The target was a VOC domain-containing protein.

Target sequence: MILSLNWITLRVRDLEASLNFYHGILGLPIERRFESRGKQIVMLGTAEQPKVELIQANDQAVKPECGVSIGFEVKSLDEAIEYLKSRGIPVLRGPVTPNPQLRFFYILDPDGFEVQLAEHS

Starting minibinder sequence: GLENATPKAQKKARAKQRKFALKPAEARRKGKKGKVKRLMREYERLERKFERDARRIKKAGGNIPKKVDRAARKFQRKLERVLKRN

Modelled complex:
Amino acid sequence: MILSLNWITLRVRDLEASLNFYHGILGLPIERRFESRGKQIVMLGTAEQPKVELIQANDQAVKPECGVSIGFEVKSLDEAIEYLKSRGIPVLRGPVTPNPQLRFFYILDPDGFEVQLAEHS
Amino acid sequence: GLENATPKAQKKARAKQRKFALKPAEARRKGKKGKVKRLMREYERLERKFERDARRIKKAGGNIPKKVDRAARKFQRKLERVLKRN
């Protein structure tokens, strides 16, 4: 059996803040927005890629876990860093260059989930 | 920079960086755009200072992890003061 990754689910404190981060700043397209069982849900991403699913956490503390990050590819790491700083998003860690073909850095989303931005050359 | 400190000092400094990184998002949610800009300027100043110190220590040689640990602790403590004020 060969599985394909469909999505990763983030339970978020403020759906509009998360949309501003993932869609407004990072540019992920909104694939679908709907309500299920009284919870607001947004699926972010392009048709052929795994999605980021945002679910409004109405009444529970959001606890971002250590050891997990969501990675995205960027065309220019330096431009991404400057763009994100201008939007009030500081670099959490990096840039790191583990080999000549890869650079990456990390930021935090509004709930403290780690996001990695990487450039391959 | 911080990669040249000991693992213990790296962990402490990164914990403060993590706490700081959430402050601009909190200020943005409250519509405090001026506070967002101020927080970003404060962080960049502290980060640049630390990176200059770390680069100087690496260039000078010697016991690099121990010397970078001192710079990392300064950076960590200054971040903590920013967190207390905001």

Every structure and binding outcome described here was predicted by computation, not measured.

## Mutant 1: R28K

R28K was expected to reduce affinity sharply relative to the starting design. Arg28, in the binder's first helix, had donated a hydrogen bond to the backbone of target Arg87, and with lysine the binder could not be placed reliably. Lysine kept the positive charge, so the reach or shape of the side chain probably mattered more than charge alone.

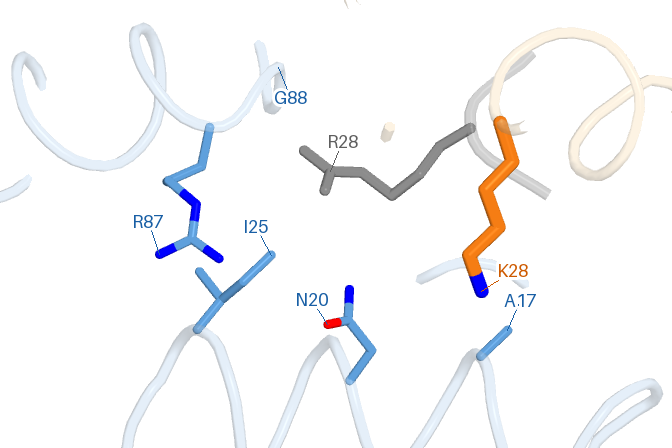
R28K overlaid on the earlier pose, with the old side chain in gray, the new one in orange and target residues, including Arg87 and Gly88, in blue. Dashes in these pictures mark polar contacts in a single prediction; the discussion ignores those that don't recur across predictions.

## Mutant 2: M40Y

With M40Y, predicted affinity was much lower. Met40, in the binder's second helix, had rested against target Lys85, Gly88, Ile89 and Pro90. The mutant gave no dependable complex, perhaps because a rigid aromatic ring could not follow this surface as flexible methionine did.

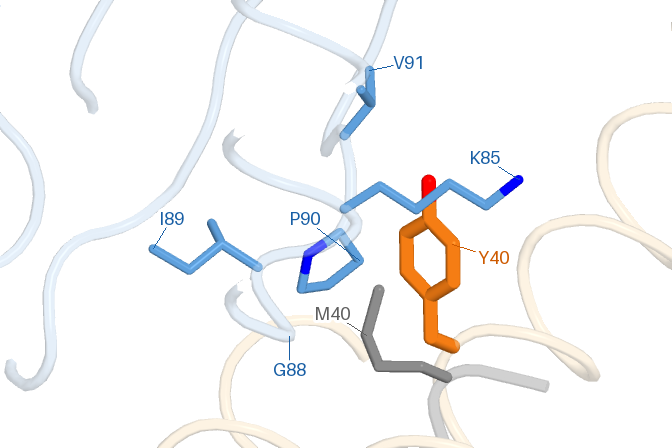
M40Y beside target Lys85, Gly88, Ile89, Pro90 and Val91.

## Mutant 3: L22A

The L22A mutant scored far below the starting design. Leu22, in the binder's first helix, had made a hydrophobic contact with target Leu108. Trimming it to a methyl group left the binding mode uncertain, suggesting that alanine was too short to maintain that contact.

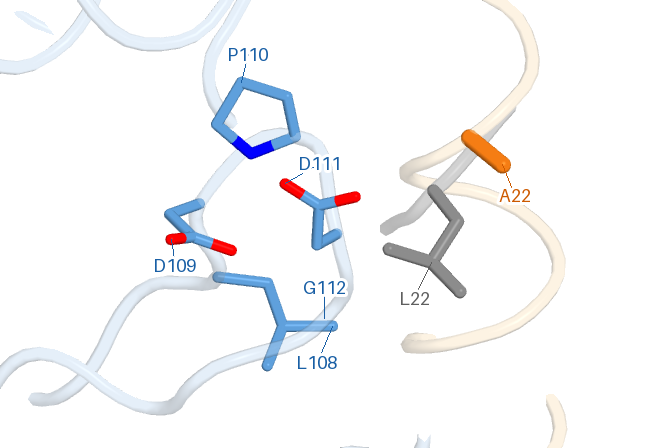
L22A with the target stretch from Leu108 to Gly112.

## Mutant 4: M40L+Y43L

M40L+Y43L was expected to be a much weaker binder. Binder Met40 and Tyr43 had both touched target Pro90 from the second helix, and the tyrosine had also hydrogen-bonded to the backbone of target Val91. The leucines preserved hydrophobic character but changed shape, and no reliable pose emerged. The effects of the two mutations could not be separated.

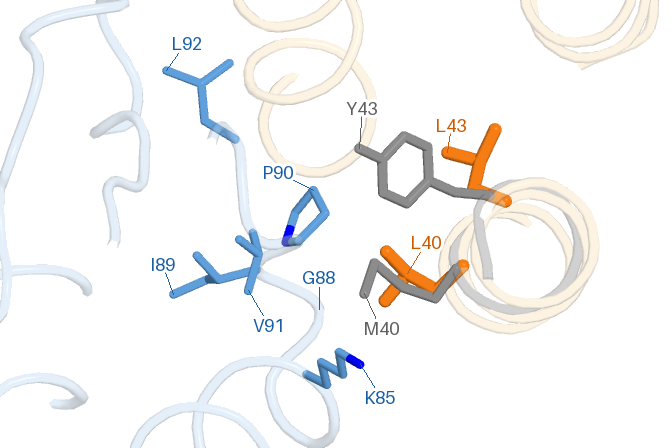
M40L+Y43L superimposed on the earlier pose, near target Lys85 and Gly88 through Leu92.

## Mutant 5: R29H

Predicted affinity decreased steeply with R29H. Arg29, in the binder's first helix, had lain against target Ala17, whereas the mutant had no well-defined position on the target. Histidine's shorter reach and usual lack of charge may have mattered, although that modest contact hardly explained so large a loss.

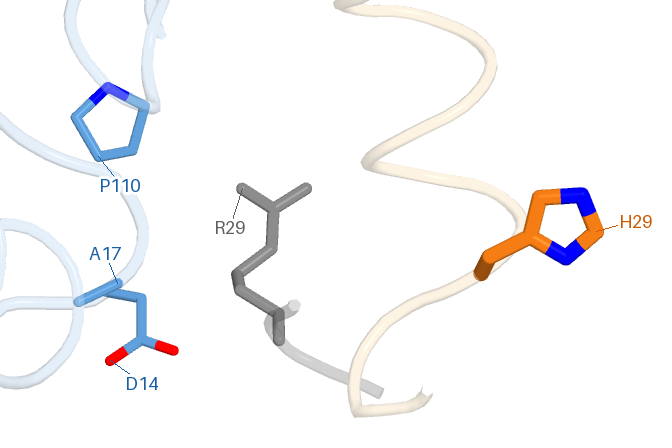
R29H placed on the earlier pose, with target Asp14, Ala17 and Pro110.

## Mutant 6: L22N

L22N was expected to reduce affinity greatly. It put a polar amide where binder Leu22 had met target Leu108, and the complex could no longer be modelled with confidence. Together with the alanine result, this suggested that the position needed a side chain both sizeable and nonpolar.

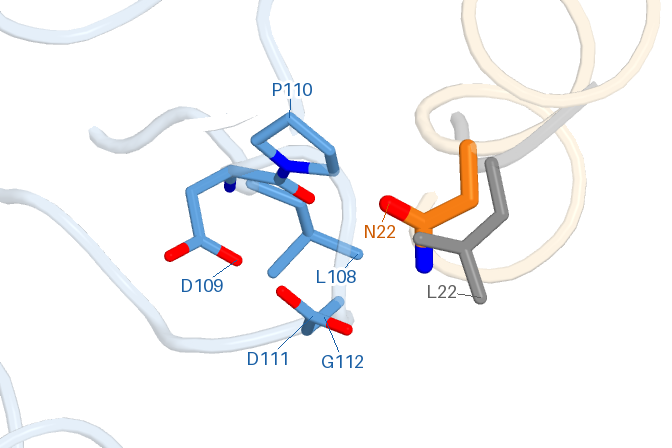
L22N overlaid on the earlier pose, alongside target Leu108 through Gly112.

## Mutant 7: Y43W

Y43W was expected to enhance affinity, and this mutant became the best design so far. Binder Trp43 kept the contact with target Pro90 but gave up tyrosine's hydrogen bond to the backbone of target Val91. That bond therefore appeared dispensable, and the broad indole may have made a better nonpolar partner for the proline ring.

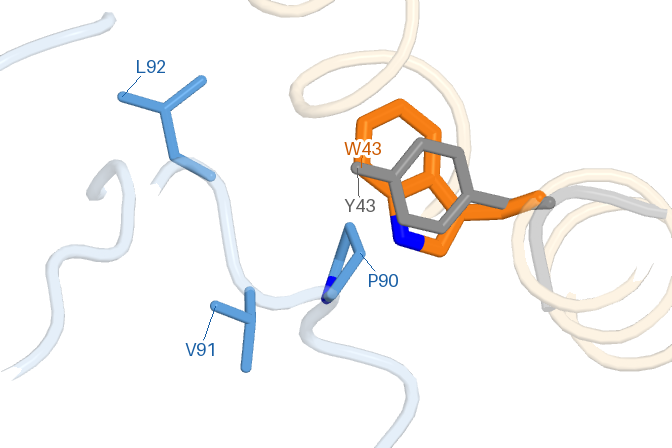
Y43W next to target Pro90, Val91 and Leu92.

## Mutant 8: L22S+R28K

Added to the Y43W design, L22S+R28K gave a far lower predicted affinity. Small, polar serine replaced the binder leucine that had touched target Leu108, and lysine replaced the arginine bonded to the backbone of target Arg87. No trustworthy pose resulted, in keeping with the earlier changes at both positions.

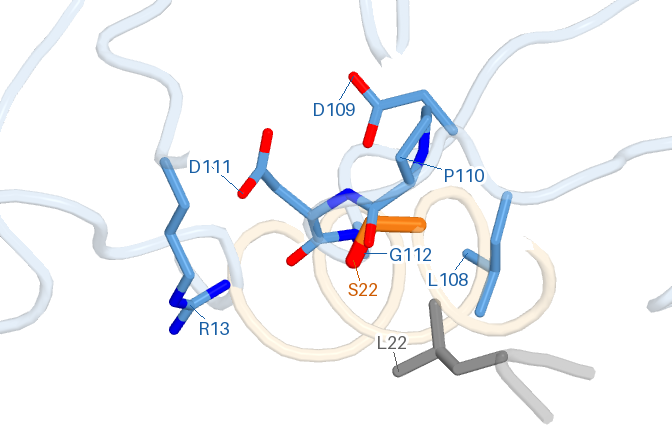
L22S superimposed on the earlier pose, with target Arg13 and Leu108 through Gly112.

## Mutant 9: R18I

R18I scored far below the best design so far. From the first helix, binder Arg18 had leaned on target Leu108, hydrogen-bonded to the backbone of target Gly112 and formed a salt bridge with target Glu114. Isoleucine could supply neither polar interaction, a plausible reason why the mutant could not be positioned reliably.

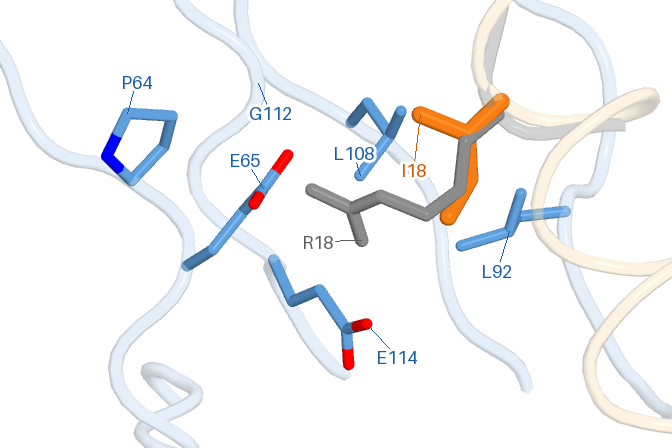
R18I placed on the earlier pose, near target Leu92, Leu108, Gly112 and Glu114.

## Mutant 10: R18F+R29V

For R18F+R29V, predicted affinity was much lower. Phenylalanine could not reproduce the polar bonds from binder Arg18 to target Gly112 and Glu114, and valine offered less reach toward target Ala17 than binder Arg29 had. The arrangement of the complex became uncertain, and either mutation could have been responsible.

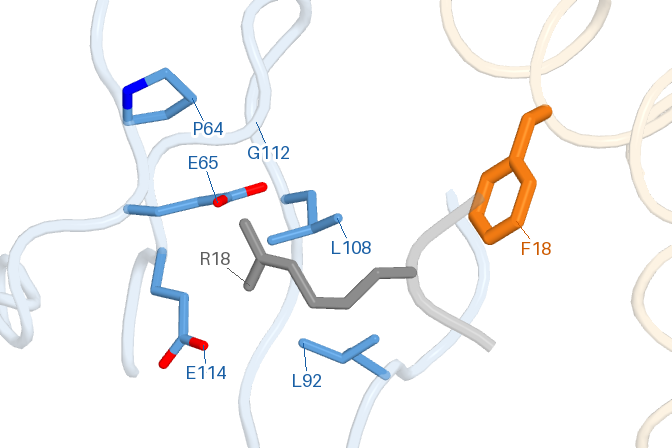
R18F overlaid on the earlier pose, with target Leu92, Leu108, Gly112 and Glu114.

## Mutant 11: E44W

The E44W mutant was expected to be a weaker binder than the Y43W design. Glu44, in the binder's second helix, had formed a salt bridge with target Lys85. Tryptophan still touched that lysine, but nonpolar contact apparently did not make up for the lost charge pairing.

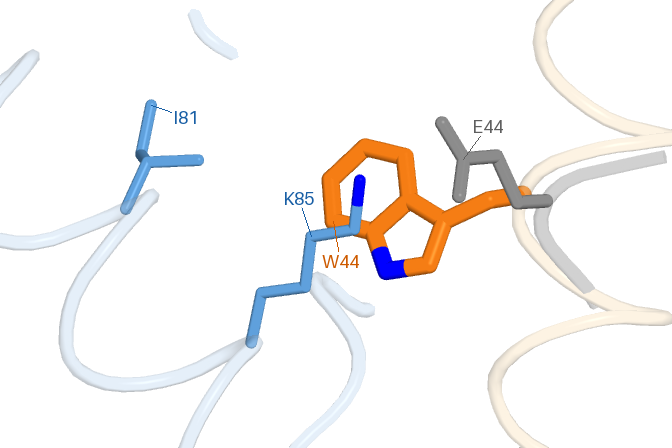
E44W beside target Ile81 and Lys85.

## Mutant 12: P24M+W43L

Predicted affinity increased with P24M+W43L, and both mutations were carried forward. In the binder's first helix, Pro24 had touched target Pro90, while Met24 reached target Gly88 as well. Binder Leu43 retained tryptophan's contact with target Pro90. Elsewhere, binder Arg28 gained packing against target Gly88 and Ile89, and binder Arg29 against target Asp14.

Replacing a proline may have relaxed the helix while adding nonpolar surface, but neither mutation was tested alone. Leucine's acceptability at position 43 here hinted that M40L had been the more harmful part of mutant 4.

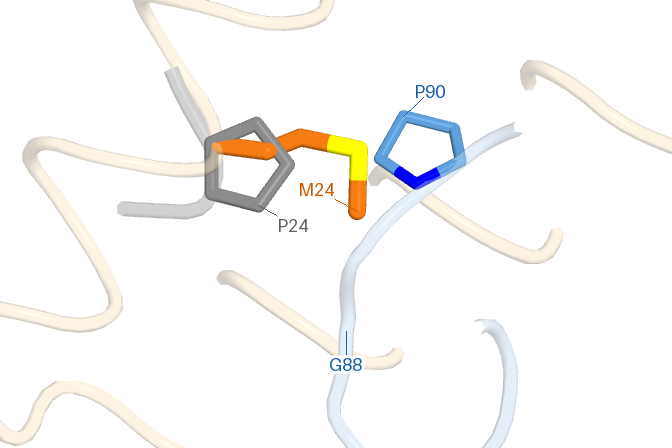
P24M with target Gly88 and Pro90.

## Mutant 13: R28W

R28W scored above the best design so far and was kept. Binder Arg28 had contacted target Gly88 and Ile89, with a hydrogen bond to the Gly88 backbone. Trp28 still touched both, extended to target Asn20, Phe21, Ile25 and Pro110, and bonded to the backbone of target Arg87. The indole probably suited this largely hydrophobic site by filling it while still donating a hydrogen bond.

Binder Arg29 also gained contacts with target Arg13 and Pro110, whereas binder Arg18 lost its contact with target Leu108 and its bond to target Gly112.

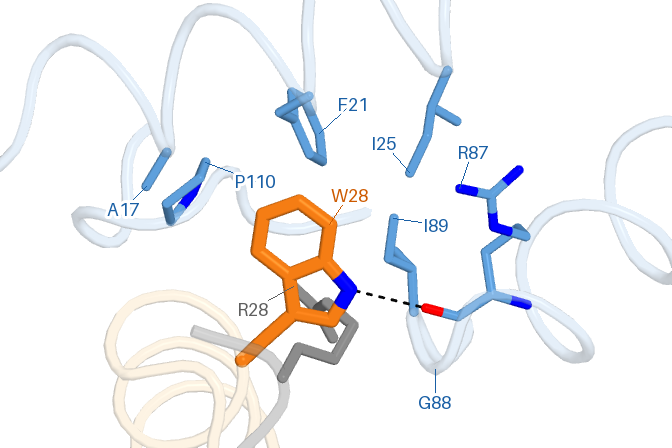
R28W among target Phe21, Ile25, Arg87, Gly88, Ile89 and Pro110.

## Mutant 14: R18Q+W28Y

R18Q+W28Y was expected to reduce affinity substantially. Binder Gln18 stayed against target Leu92 but, being neutral, lost the salt bridge to target Glu114. Binder Tyr28 hydrogen-bonded to target Asn20 and still touched target Phe21, Ile25 and Pro110, yet no longer engaged target Arg87, Gly88 or Ile89. The missing charge and the smaller ring could both have contributed.

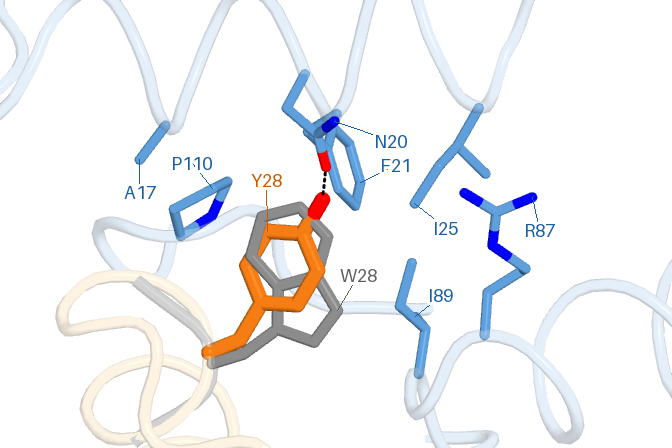
W28Y among target Asn20, Phe21, Ile25, Arg87, Ile89 and Pro110.

## Mutant 15: Q17F+A25N

With Q17F+A25N, predicted affinity decreased sharply. In the binder's first helix, Gln17 had only grazed target Leu92, whereas Phe17 lay against both it and target Pro90. Binder Ala25 had sat on target Pro110, but Asn25 made only glancing contacts with target Phe21, Gly88, Ile89 and Pro110.

Binder Ala21 and Leu22 both lost contact with target Leu108, while binder Arg18 traded target Leu92 for Leu108 and Gly112. A larger residue at position 25 may have displaced the helix, though Phe17 could also have played a part.

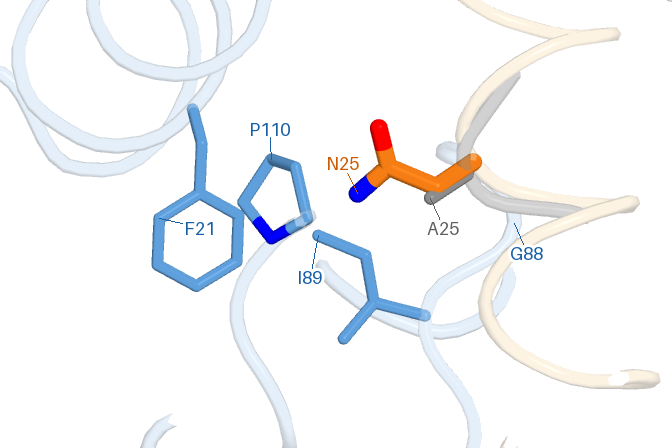
A25N near target Phe21, Gly88, Ile89 and Pro110, with the previous binder overlaid on the new pose.

## Mutant 16: A25Y

A25Y was expected to give a far weaker binder. Tyr25 kept alanine's contact with target Pro110, added target Phe21 and Ile89, and hydrogen-bonded to target Asn20 and the target backbone at Ala17, Phe21 and Gly88. However, binder Trp28 lost target Asn20, binder Ala21 lost target Leu108, and binder Arg18 again traded target Leu92 for Leu108 and Gly112. The new bonds did not explain the outcome; extra bulk may have crowded Trp28 and shifted the helix.

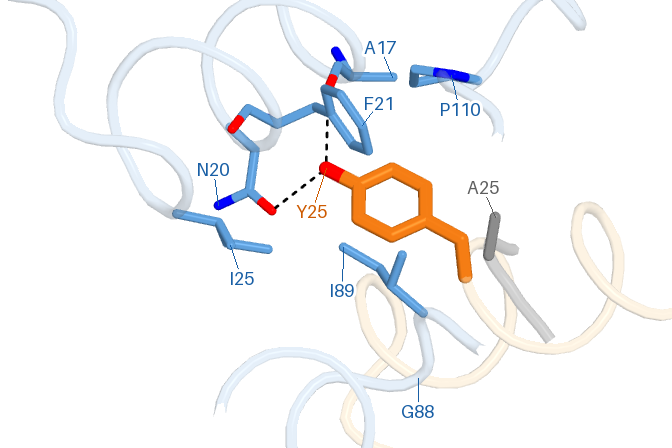
A25Y near target Ala17, Asn20, Phe21, Gly88, Ile89 and Pro110, with the previous binder overlaid on the new pose.

## What the predictions favored

The best design overall was mutant 13, which carried P24M+R28W+Y43L relative to the start. Its predicted affinity was far higher than the starting design's, and its interface was modelled with confidence.

Final sequence: GLENATPKAQKKARAKQRKFALKMAEAWRKGKKGKVKRLMRELERLERKFERDARRIKKAGGNIPKKVDRAARKFQRKLERVLKRN

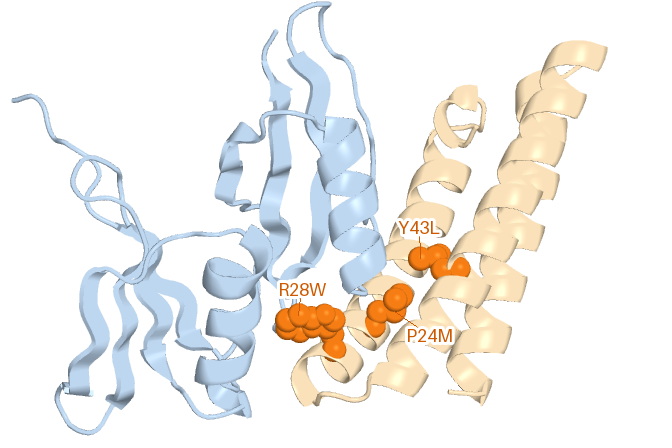
The whole final complex, with the target in pale blue, the binder in pale orange and side chains that differ from the start as orange spheres.

The predictions favored tryptophan at binder position 28, covering target Phe21, Ile25, Ile89 and Pro110 while bonding to the target backbone. Around target Pro90 they favored nonpolar side chains, supplied by binder Met24, Met40 and Leu43, with tryptophan also accepted at 43. Binder Ala21 and Leu22 provided hydrophobic cover for target Leu108.

Arginine was preferred at binder positions 18 and 29, which in the final model formed salt bridges with target Glu114 and Asp111, respectively, and glutamate was preferred over tryptophan at binder position 44. The predictions argued against replacing those arginines with neutral residues, putting lysine at 28 or tyrosine at 40, making position 22 small or polar, and enlarging binder Ala25, even when the larger side chain added contacts.